# Minibinder variants against an Mth938-like domain-containing protein

The target was an Mth938-like domain-containing protein from a Gammaproteobacteria bacterium.

Target sequence: MDITQEFGPGNYRIRAYEAGRVVINERAFTDSLIVTPDRLEPHWPPRTLAALEPTNLELIMALQPEVVLLGTGPRLRFPAPEVMDFFRRKRIGFETMDTAAACRTFNVLMAEGRAVAAALLMA

Starting binder: DLREYVRAELARLEWYERGGPRRIDPSLMNAVLQNIVIDLSPYMEDNPEARRYARKVIDALREGRSPSRAIRYARKLLRAALAQ

The two are predicted to dock like this:
Amino acid sequence: MDITQEFGPGNYRIRAYEAGRVVINERAFTDSLIVTPDRLEPHWPPRTLAALEPTNLELIMALQPEVVLLGTGPRLRFPAPEVMDFFRRKRIGFETMDTAAACRTFNVLMAEGRAVAAALLMA
Amino acid sequence: DLREYVRAELARLEWYERGGPRRIDPSLMNAVLQNIVIDLSPYMEDNPEARRYARKVIDALREGRSPSRAIRYARKLLRAALAQ
Repeated sequence: MDITQEFGPGNYRIRAYEAGRVVINERAFTDSLIVTPDRLEPHWPPRTLAALEPTNLELIMALQPEVVLLGTGPRLRFPAPEVMDFFRRKRIGFETMDTAAACRTFNVLMAEGRAVAAALLMA
Repeated sequence: DLREYVRAELARLEWYERGGPRRIDPSLMNAVLQNIVIDLSPYMEDNPEARRYARKVIDALREGRSPSRAIRYARKLLRAALAQ
């Protein structure tokens, strides 16, 4: 593991996305995950938007992001009001988008040097 | 489906217009507006009004002077895409 560790900001790039599959730095993932420029959590527990609970959201915040992107799967969906309220109280940038859009937006914000976290649902 | 997409994005843009500036990150808002243009591109081929508003969104984002203008053009783009 340590011999593959990348250095500096921008270590993780989203290279490709298709329904149900995201490629980050030459590795393919099919489970829900959280990615930041320097961290990857490949086993984010919720599989669907409806399964989001406060503990899942705290996992995102533990990465100390200034911007959170929630990728809602193949189509744009809005999470329950409780989820929206959670992020509104945190004084951070937060938006929902379909996962393809979240991947594009992650790369843009990362290139701007932002502390972005993309929490990606695949389904 | 296009109708559900347009409804959802119009609701978000209304939120931005009503006061979201205190909670909106400018780069994030620009990305949302750009994503609207990208997501609606399949609906622009035979829709010159939608293409015109899409250009106005992009121009307003490049100018960087008035987020309200970019938001207004994006709303017009969304409605034009539904009208076909």

All structures and effects on binding described here came from computation rather than experiment.

## Glu9→Tyr, Ser27→Asn

This pair was predicted to weaken binding greatly relative to the starting design. In the binder, Glu9 of helix 1 had rested against target Leu76, and Ser27 of helix 2 had hydrogen-bonded to target Glu112. The larger replacements may have fitted poorly, but the variant could not be placed reliably, leaving the cause unresolved.

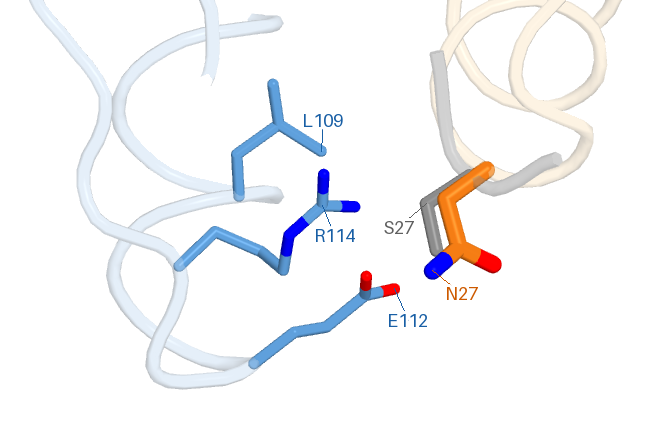
Ser27→Asn, with the old side chain gray, the new one orange, and target Leu109, Glu112 and Arg114 blue. Throughout, dashed lines are the polar contacts of just the one model drawn; the text follows the consensus of the predictions, so the two can differ.

## Trp15→Gln, Asp25→Tyr, Ser27→Arg

The variant came out behind the starting design in the prediction. Loop residue 25 exchanged its salt bridge with target Arg114 for packing against target Glu66, Val67 and Arg114, plus a hydrogen bond to the Glu66 backbone. Binder Arg27 lay against target Val108 and Glu112, while position 15 stayed unengaged. Packing by binder Arg12 and Leu28 also changed, suggesting that the added bulk disturbed nearby contacts.

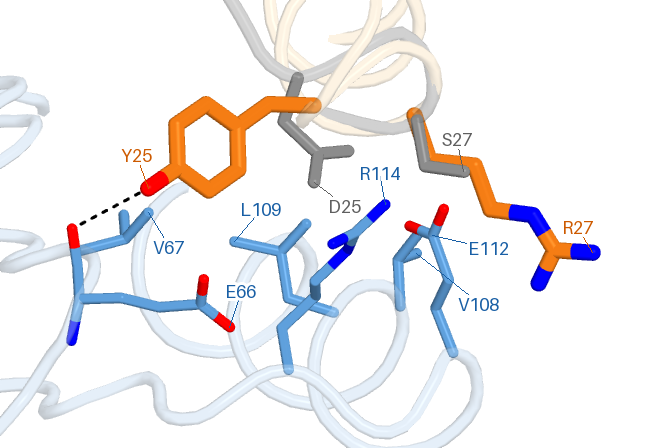
Asp25→Tyr and Ser27→Arg near target Glu66, Val67, Glu112 and Arg114, with the old binder overlaid on the new pose.

## Arg12→Lys, Tyr16→Trp, Arg23→Phe

Together these mutations were expected to hurt severely, and no dependable bound structure emerged. Binder Arg12 had formed a salt bridge with target Glu95 and bonded to the target Thr96 backbone. Binder Tyr16 had hydrogen-bonded to the same glutamate, and loop residue Arg23 to the target Arg88 backbone. Although lysine keeps the charge and tryptophan the aromatic character, their hydrogen-bond geometry differs, which may have disrupted this network.

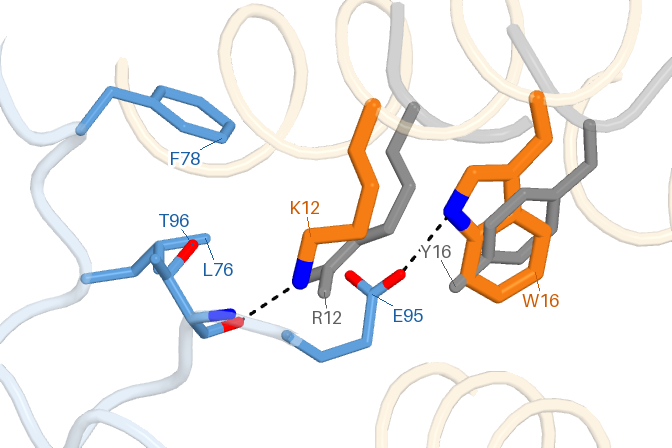
Arg12→Lys and Tyr16→Trp beside target Leu76, Phe78, Glu95 and Thr96.

## Ala8→Leu, Arg22→Phe

This pair was predicted to strengthen binding greatly and became the running best. In binder helix 1, Ala8 had reached only target Phe78, whereas leucine also reached target Leu76. Loop residue 22, previously unengaged, now leaned on target Arg88, and binder Ser27 gained a hydrogen bond to target Arg114. Fuller coverage of the hydrophobic patch was a plausible explanation, though neither mutation was tested alone.

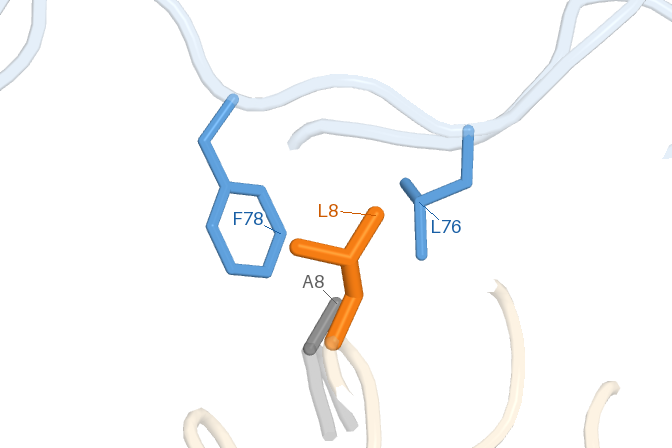
Ala8→Leu beside target Leu76 and Phe78.

## Val6→Pro, Ser27→Arg, Arg69→Val

Predicted binding was about level with the running best, which was retained. Binder Arg27 bonded to the target Arg91 backbone instead of target Arg114, and binder Phe22 shifted onto target Phe78 and Met84. Binder Tyr16 lost its hydrogen bond and Asp25 traded its salt bridge for a bond to the target Phe94 backbone, so gains and losses may have cancelled. Positions 6 and 69 made no lasting contact.

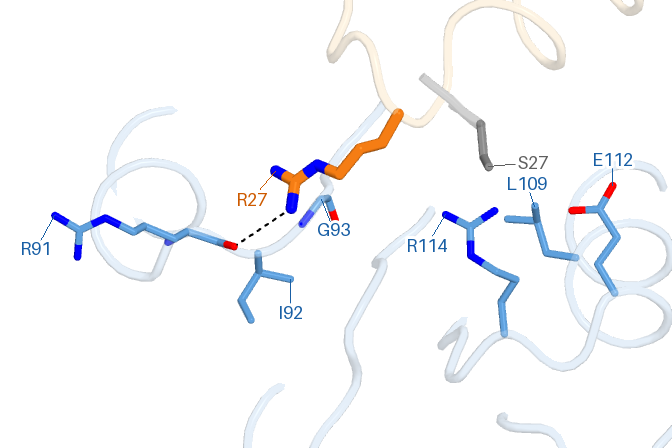
Ser27→Arg near target Arg91, Glu112 and Arg114.

## Phe22→Asp, Asn35→Glu

These mutations were predicted to destabilize the complex sharply, leaving its geometry uncertain. Binder Phe22 had touched target Arg88, while Asn35 in helix 2 had met target Ala101 and hydrogen-bonded to target Arg104 and Thr105. Glutamate lacks asparagine's donor group and could be repelled by nearby target Asp98, though the loop change may also have contributed.

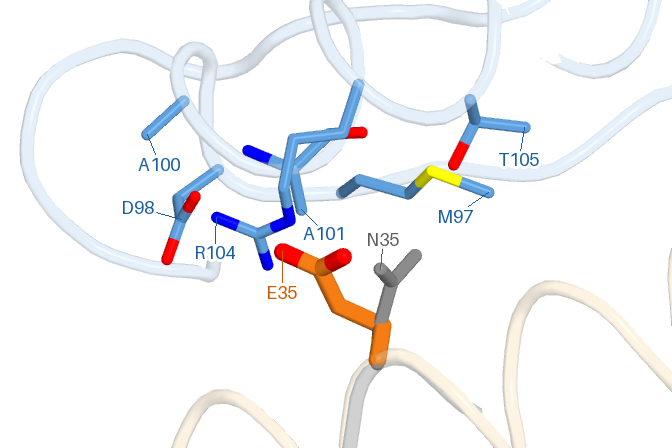
Asn35→Glu overlaid on the earlier pose, near target Asp98, Ala101, Arg104 and Thr105.

## Glu14→Asp, Ala31→Leu, Met44→Ile

The variant was expected to bind about as well as the running best and was not kept. In binder helix 2, Leu31 retained the contact with target Thr105 and extended to target Leu109, but binder Phe22 lost touch with target Arg88. Positions 14 and 44 remained outside the interface.

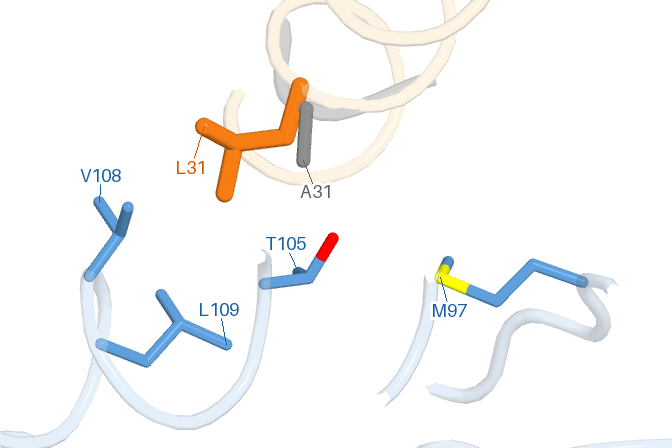
Ala31→Leu among target Met97, Thr105, Val108 and Leu109.

## Tyr5→Phe, Asp25→Gly, Leu28→Met

The prediction showed little change, so the running best stood. Binder residue 5 lost contact with target Leu76, and Gly25 gave up the salt bridge to target Arg114. In helix 2, Met28 kept target Glu95 but exchanged target Val67, Gly93 and Phe94 for Leu69 and Leu109. The salt bridge thus seemed dispensable here, perhaps offset by new packing.

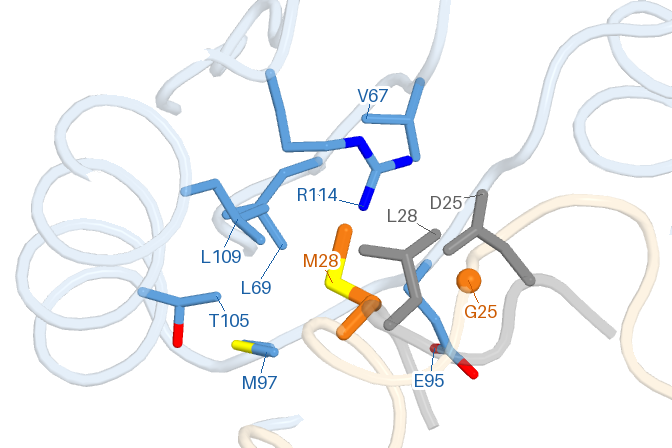
Leu28→Met and Asp25→Gly near target Val67, Leu69, Glu95, Leu109 and Arg114.

## Glu14→Asp, Ala31→Leu

This pair was expected neither to help nor to hurt appreciably and was set aside. Binder Leu31 again spanned target Thr105 and Leu109, Asp14 stayed unengaged, and binder Phe22 picked up target Met84. The extra hydrophobic reach apparently was not enough to matter.

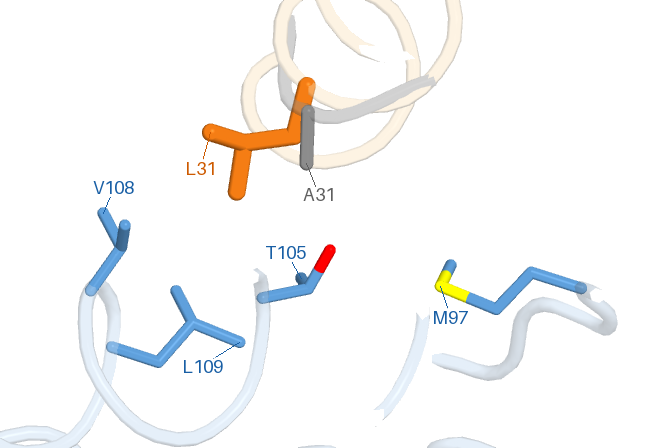
Ala31→Leu with target Met97, Thr105, Val108 and Leu109.

## Ser27→Arg, Ile58→Val

Predicted binding again held roughly steady, and the running best was unchanged. Binder Ser27 had hydrogen-bonded to target Arg114, whereas Arg27 lay against it, bringing positive charges together. Packing may have balanced the repulsion. Position 58 in helix 3 had no persistent target contact.

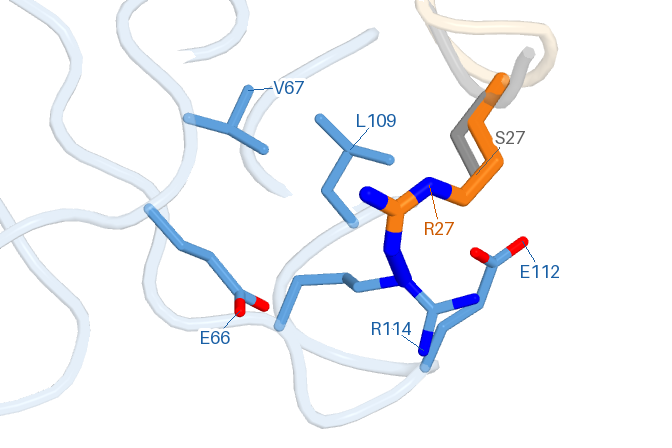
Ser27→Arg near target Glu66, Glu112 and Arg114.

## Ser27→Arg, Ala31→Leu, Ala70→Ile

The variant came out ahead in the prediction and became the running best. Binder Arg27 now formed a salt bridge with target Glu112, and Leu31 covered target Thr105, Val108 and Leu109. Binder Phe22 and Asn35 lost their packing against target Arg88 and Ala101, respectively. Neither Arg27 nor Leu31 had brought a gain in earlier variants, so they may have cooperated along this target helix. Binder Ile70 in helix 4 made no stable contact, but an indirect contribution remained possible.

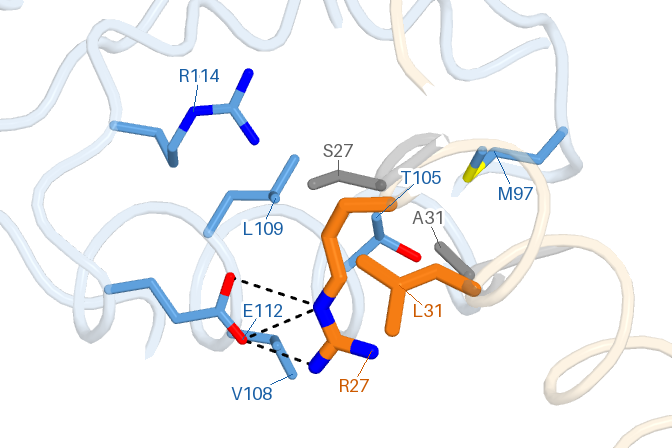
Ser27→Arg and Ala31→Leu beside target Thr105, Val108, Leu109 and Glu112.

## Asp25→Lys, Asn35→Ser

This variant was expected to be a much weaker binder than the new running best. No trustworthy placement was found. Binder Lys25 would put a positive charge where aspartate had paired with target Arg114, and Ser35 may have been too short to preserve the hydrogen bonds to target Arg104 and Thr105.

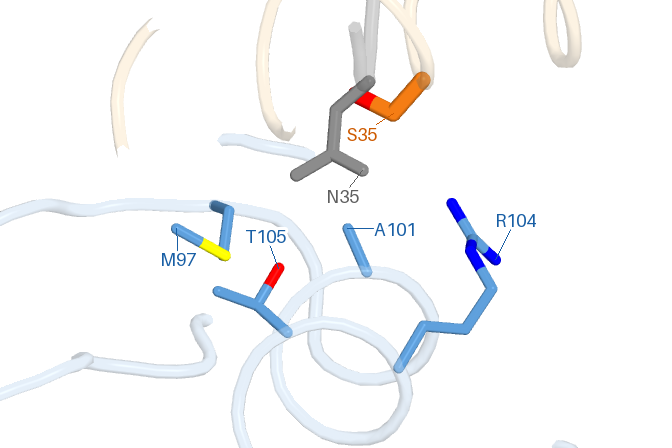
Asn35→Ser near target Met97, Ala101, Arg104 and Thr105.

## Glu9→Leu, Ile24→Val, Val32→Asn

These mutations were predicted to weaken binding. Binder Leu9 still met target Leu76, while the shorter Val24 lost a glancing contact with target residues 91–93. In helix 2, Asn32 stayed against target Glu95 and added a hydrogen bond to it. That bond may not have repaid the cost of removing water from an amide, but the contacts did not settle the cause.

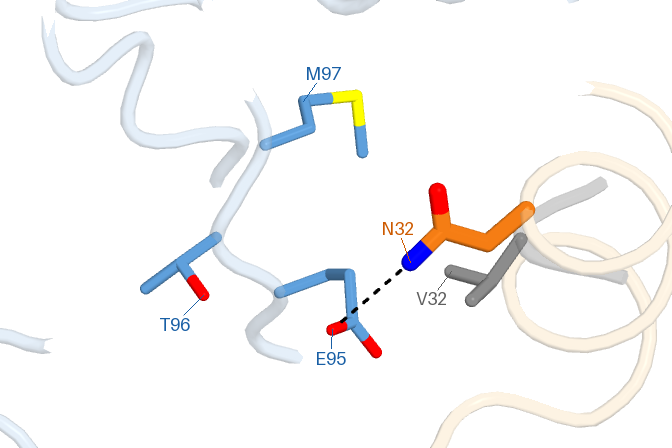
Val32→Asn beside target Glu95, Thr96 and Met97.

## Arg12→Gly, Pro21→Ala, Val32→Thr

In the prediction, this variant fell far behind. Binder Gly12 only grazed target Phe78 and lost both the salt bridge to target Glu95 and the bond to the target Thr96 backbone. Binder Ala21 settled against target Arg88, and Thr32 still touched target Glu95. Removing the arginine was the likeliest cause, although it was not isolated.

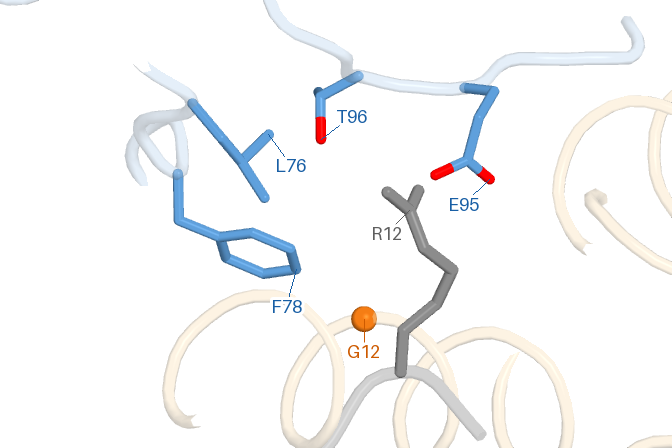
Arg12→Gly near target Leu76, Phe78, Glu95 and Thr96.

## Leu8→Asn, Pro21→Ala

The pair was expected to hurt binding. Binder Asn8 kept target Phe78 but lost target Leu76, and loop residue 21 no longer brushed target Arg88. A polar amide probably suited the hydrophobic patch less well than leucine.

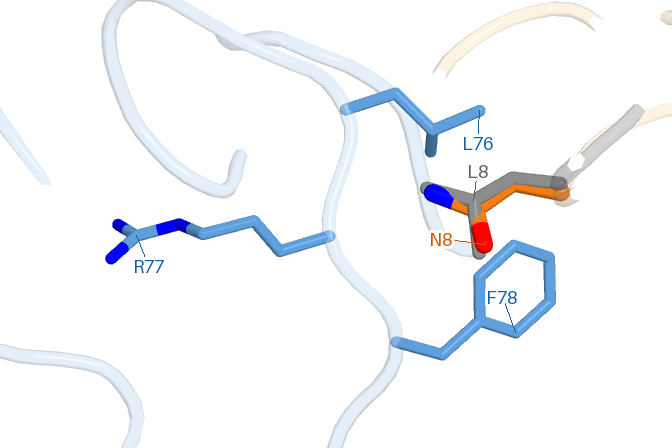
Leu8→Asn beside target Leu76, Arg77 and Phe78.

## Leu8→Tyr, Ile24→Asn

A large destabilization of the complex was predicted. Binder Tyr8 retained target Leu76 and Phe78 and added a hydrogen bond to target Thr96. However, binder Arg12 lost its packing against target Phe78, and Asn24 no longer skimmed target residues 91–93. Crowding by the ring or a more polar loop may have mattered, though the contacts did not fully explain so large an effect.

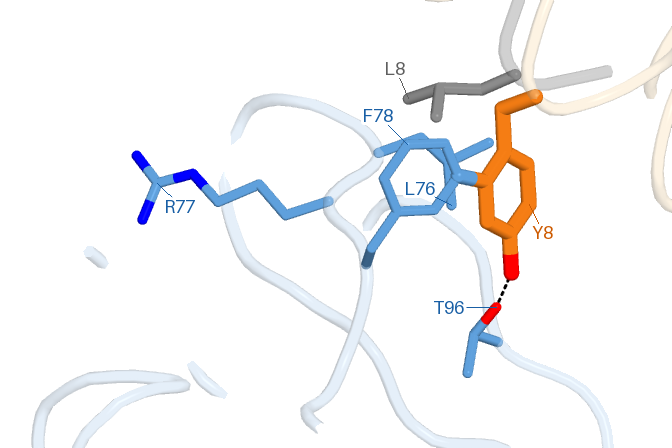
Leu8→Tyr with target Leu76, Arg77, Phe78 and Thr96.

## Ser41→Arg, Asp46→Arg, Asp59→Glu

Predicted binding was essentially unchanged, and the variant was not adopted. These binder positions, in helix 2, a loop and helix 3, had no sustained target contact before or after, which probably explained the indifference to added charge.

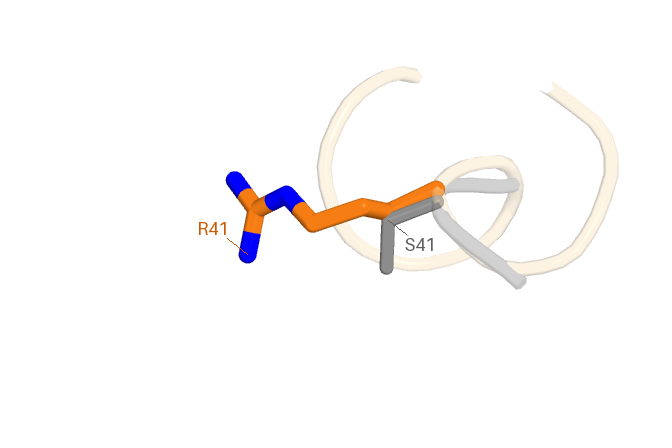
Ser41→Arg, with no target residue near enough to draw.

## Final design and target preferences

The overall best carried Ala8→Leu, Arg22→Phe, Ser27→Arg, Ala31→Leu and Ala70→Ile. It was expected to be a much stronger binder than the starting design, and its interface was modelled with confidence.

Final binder: DLREYVRLELARLEWYERGGPFRIDPRLMNLVLQNIVIDLSPYMEDNPEARRYARKVIDALREGRSPSRIIRYARKLLRAALAQ

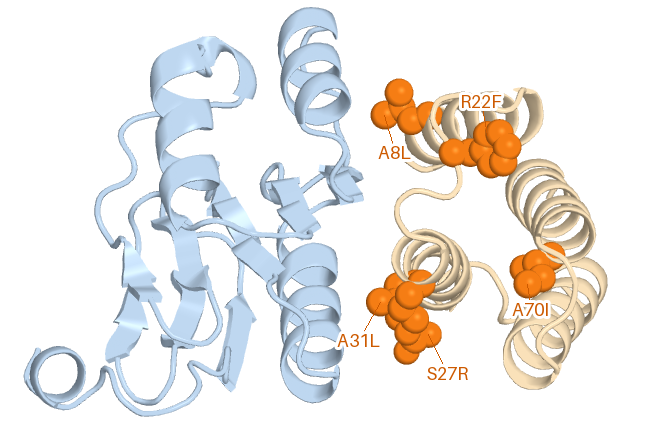
The final complex, with the target pale blue, the binder pale orange and the changed side chains as orange spheres.

On binder helix 1, the predictions favored a medium-sized hydrophobic residue at position 8, with leucine covering target Leu76 and Phe78. Beside it, they favored keeping Arg12 and Tyr16 as polar partners for target Glu95.

On helix 2, they favored Arg27 together with Leu31, pairing with target Glu112 and covering target Thr105, Val108 and Leu109. The best design also kept nonpolar residues at 28 and 32 against the target strand around Glu95, an amide at 35 for target Arg104 and Thr105, and binder Ile38 and Asp39 against that same arginine.

The predictions disfavored variants with asparagine or tyrosine at 8, polar residues at 32, lysine or tyrosine at 25, or replacements for Arg12 or Asn35. Each of those mutations came with others, so these cautions remain inferences.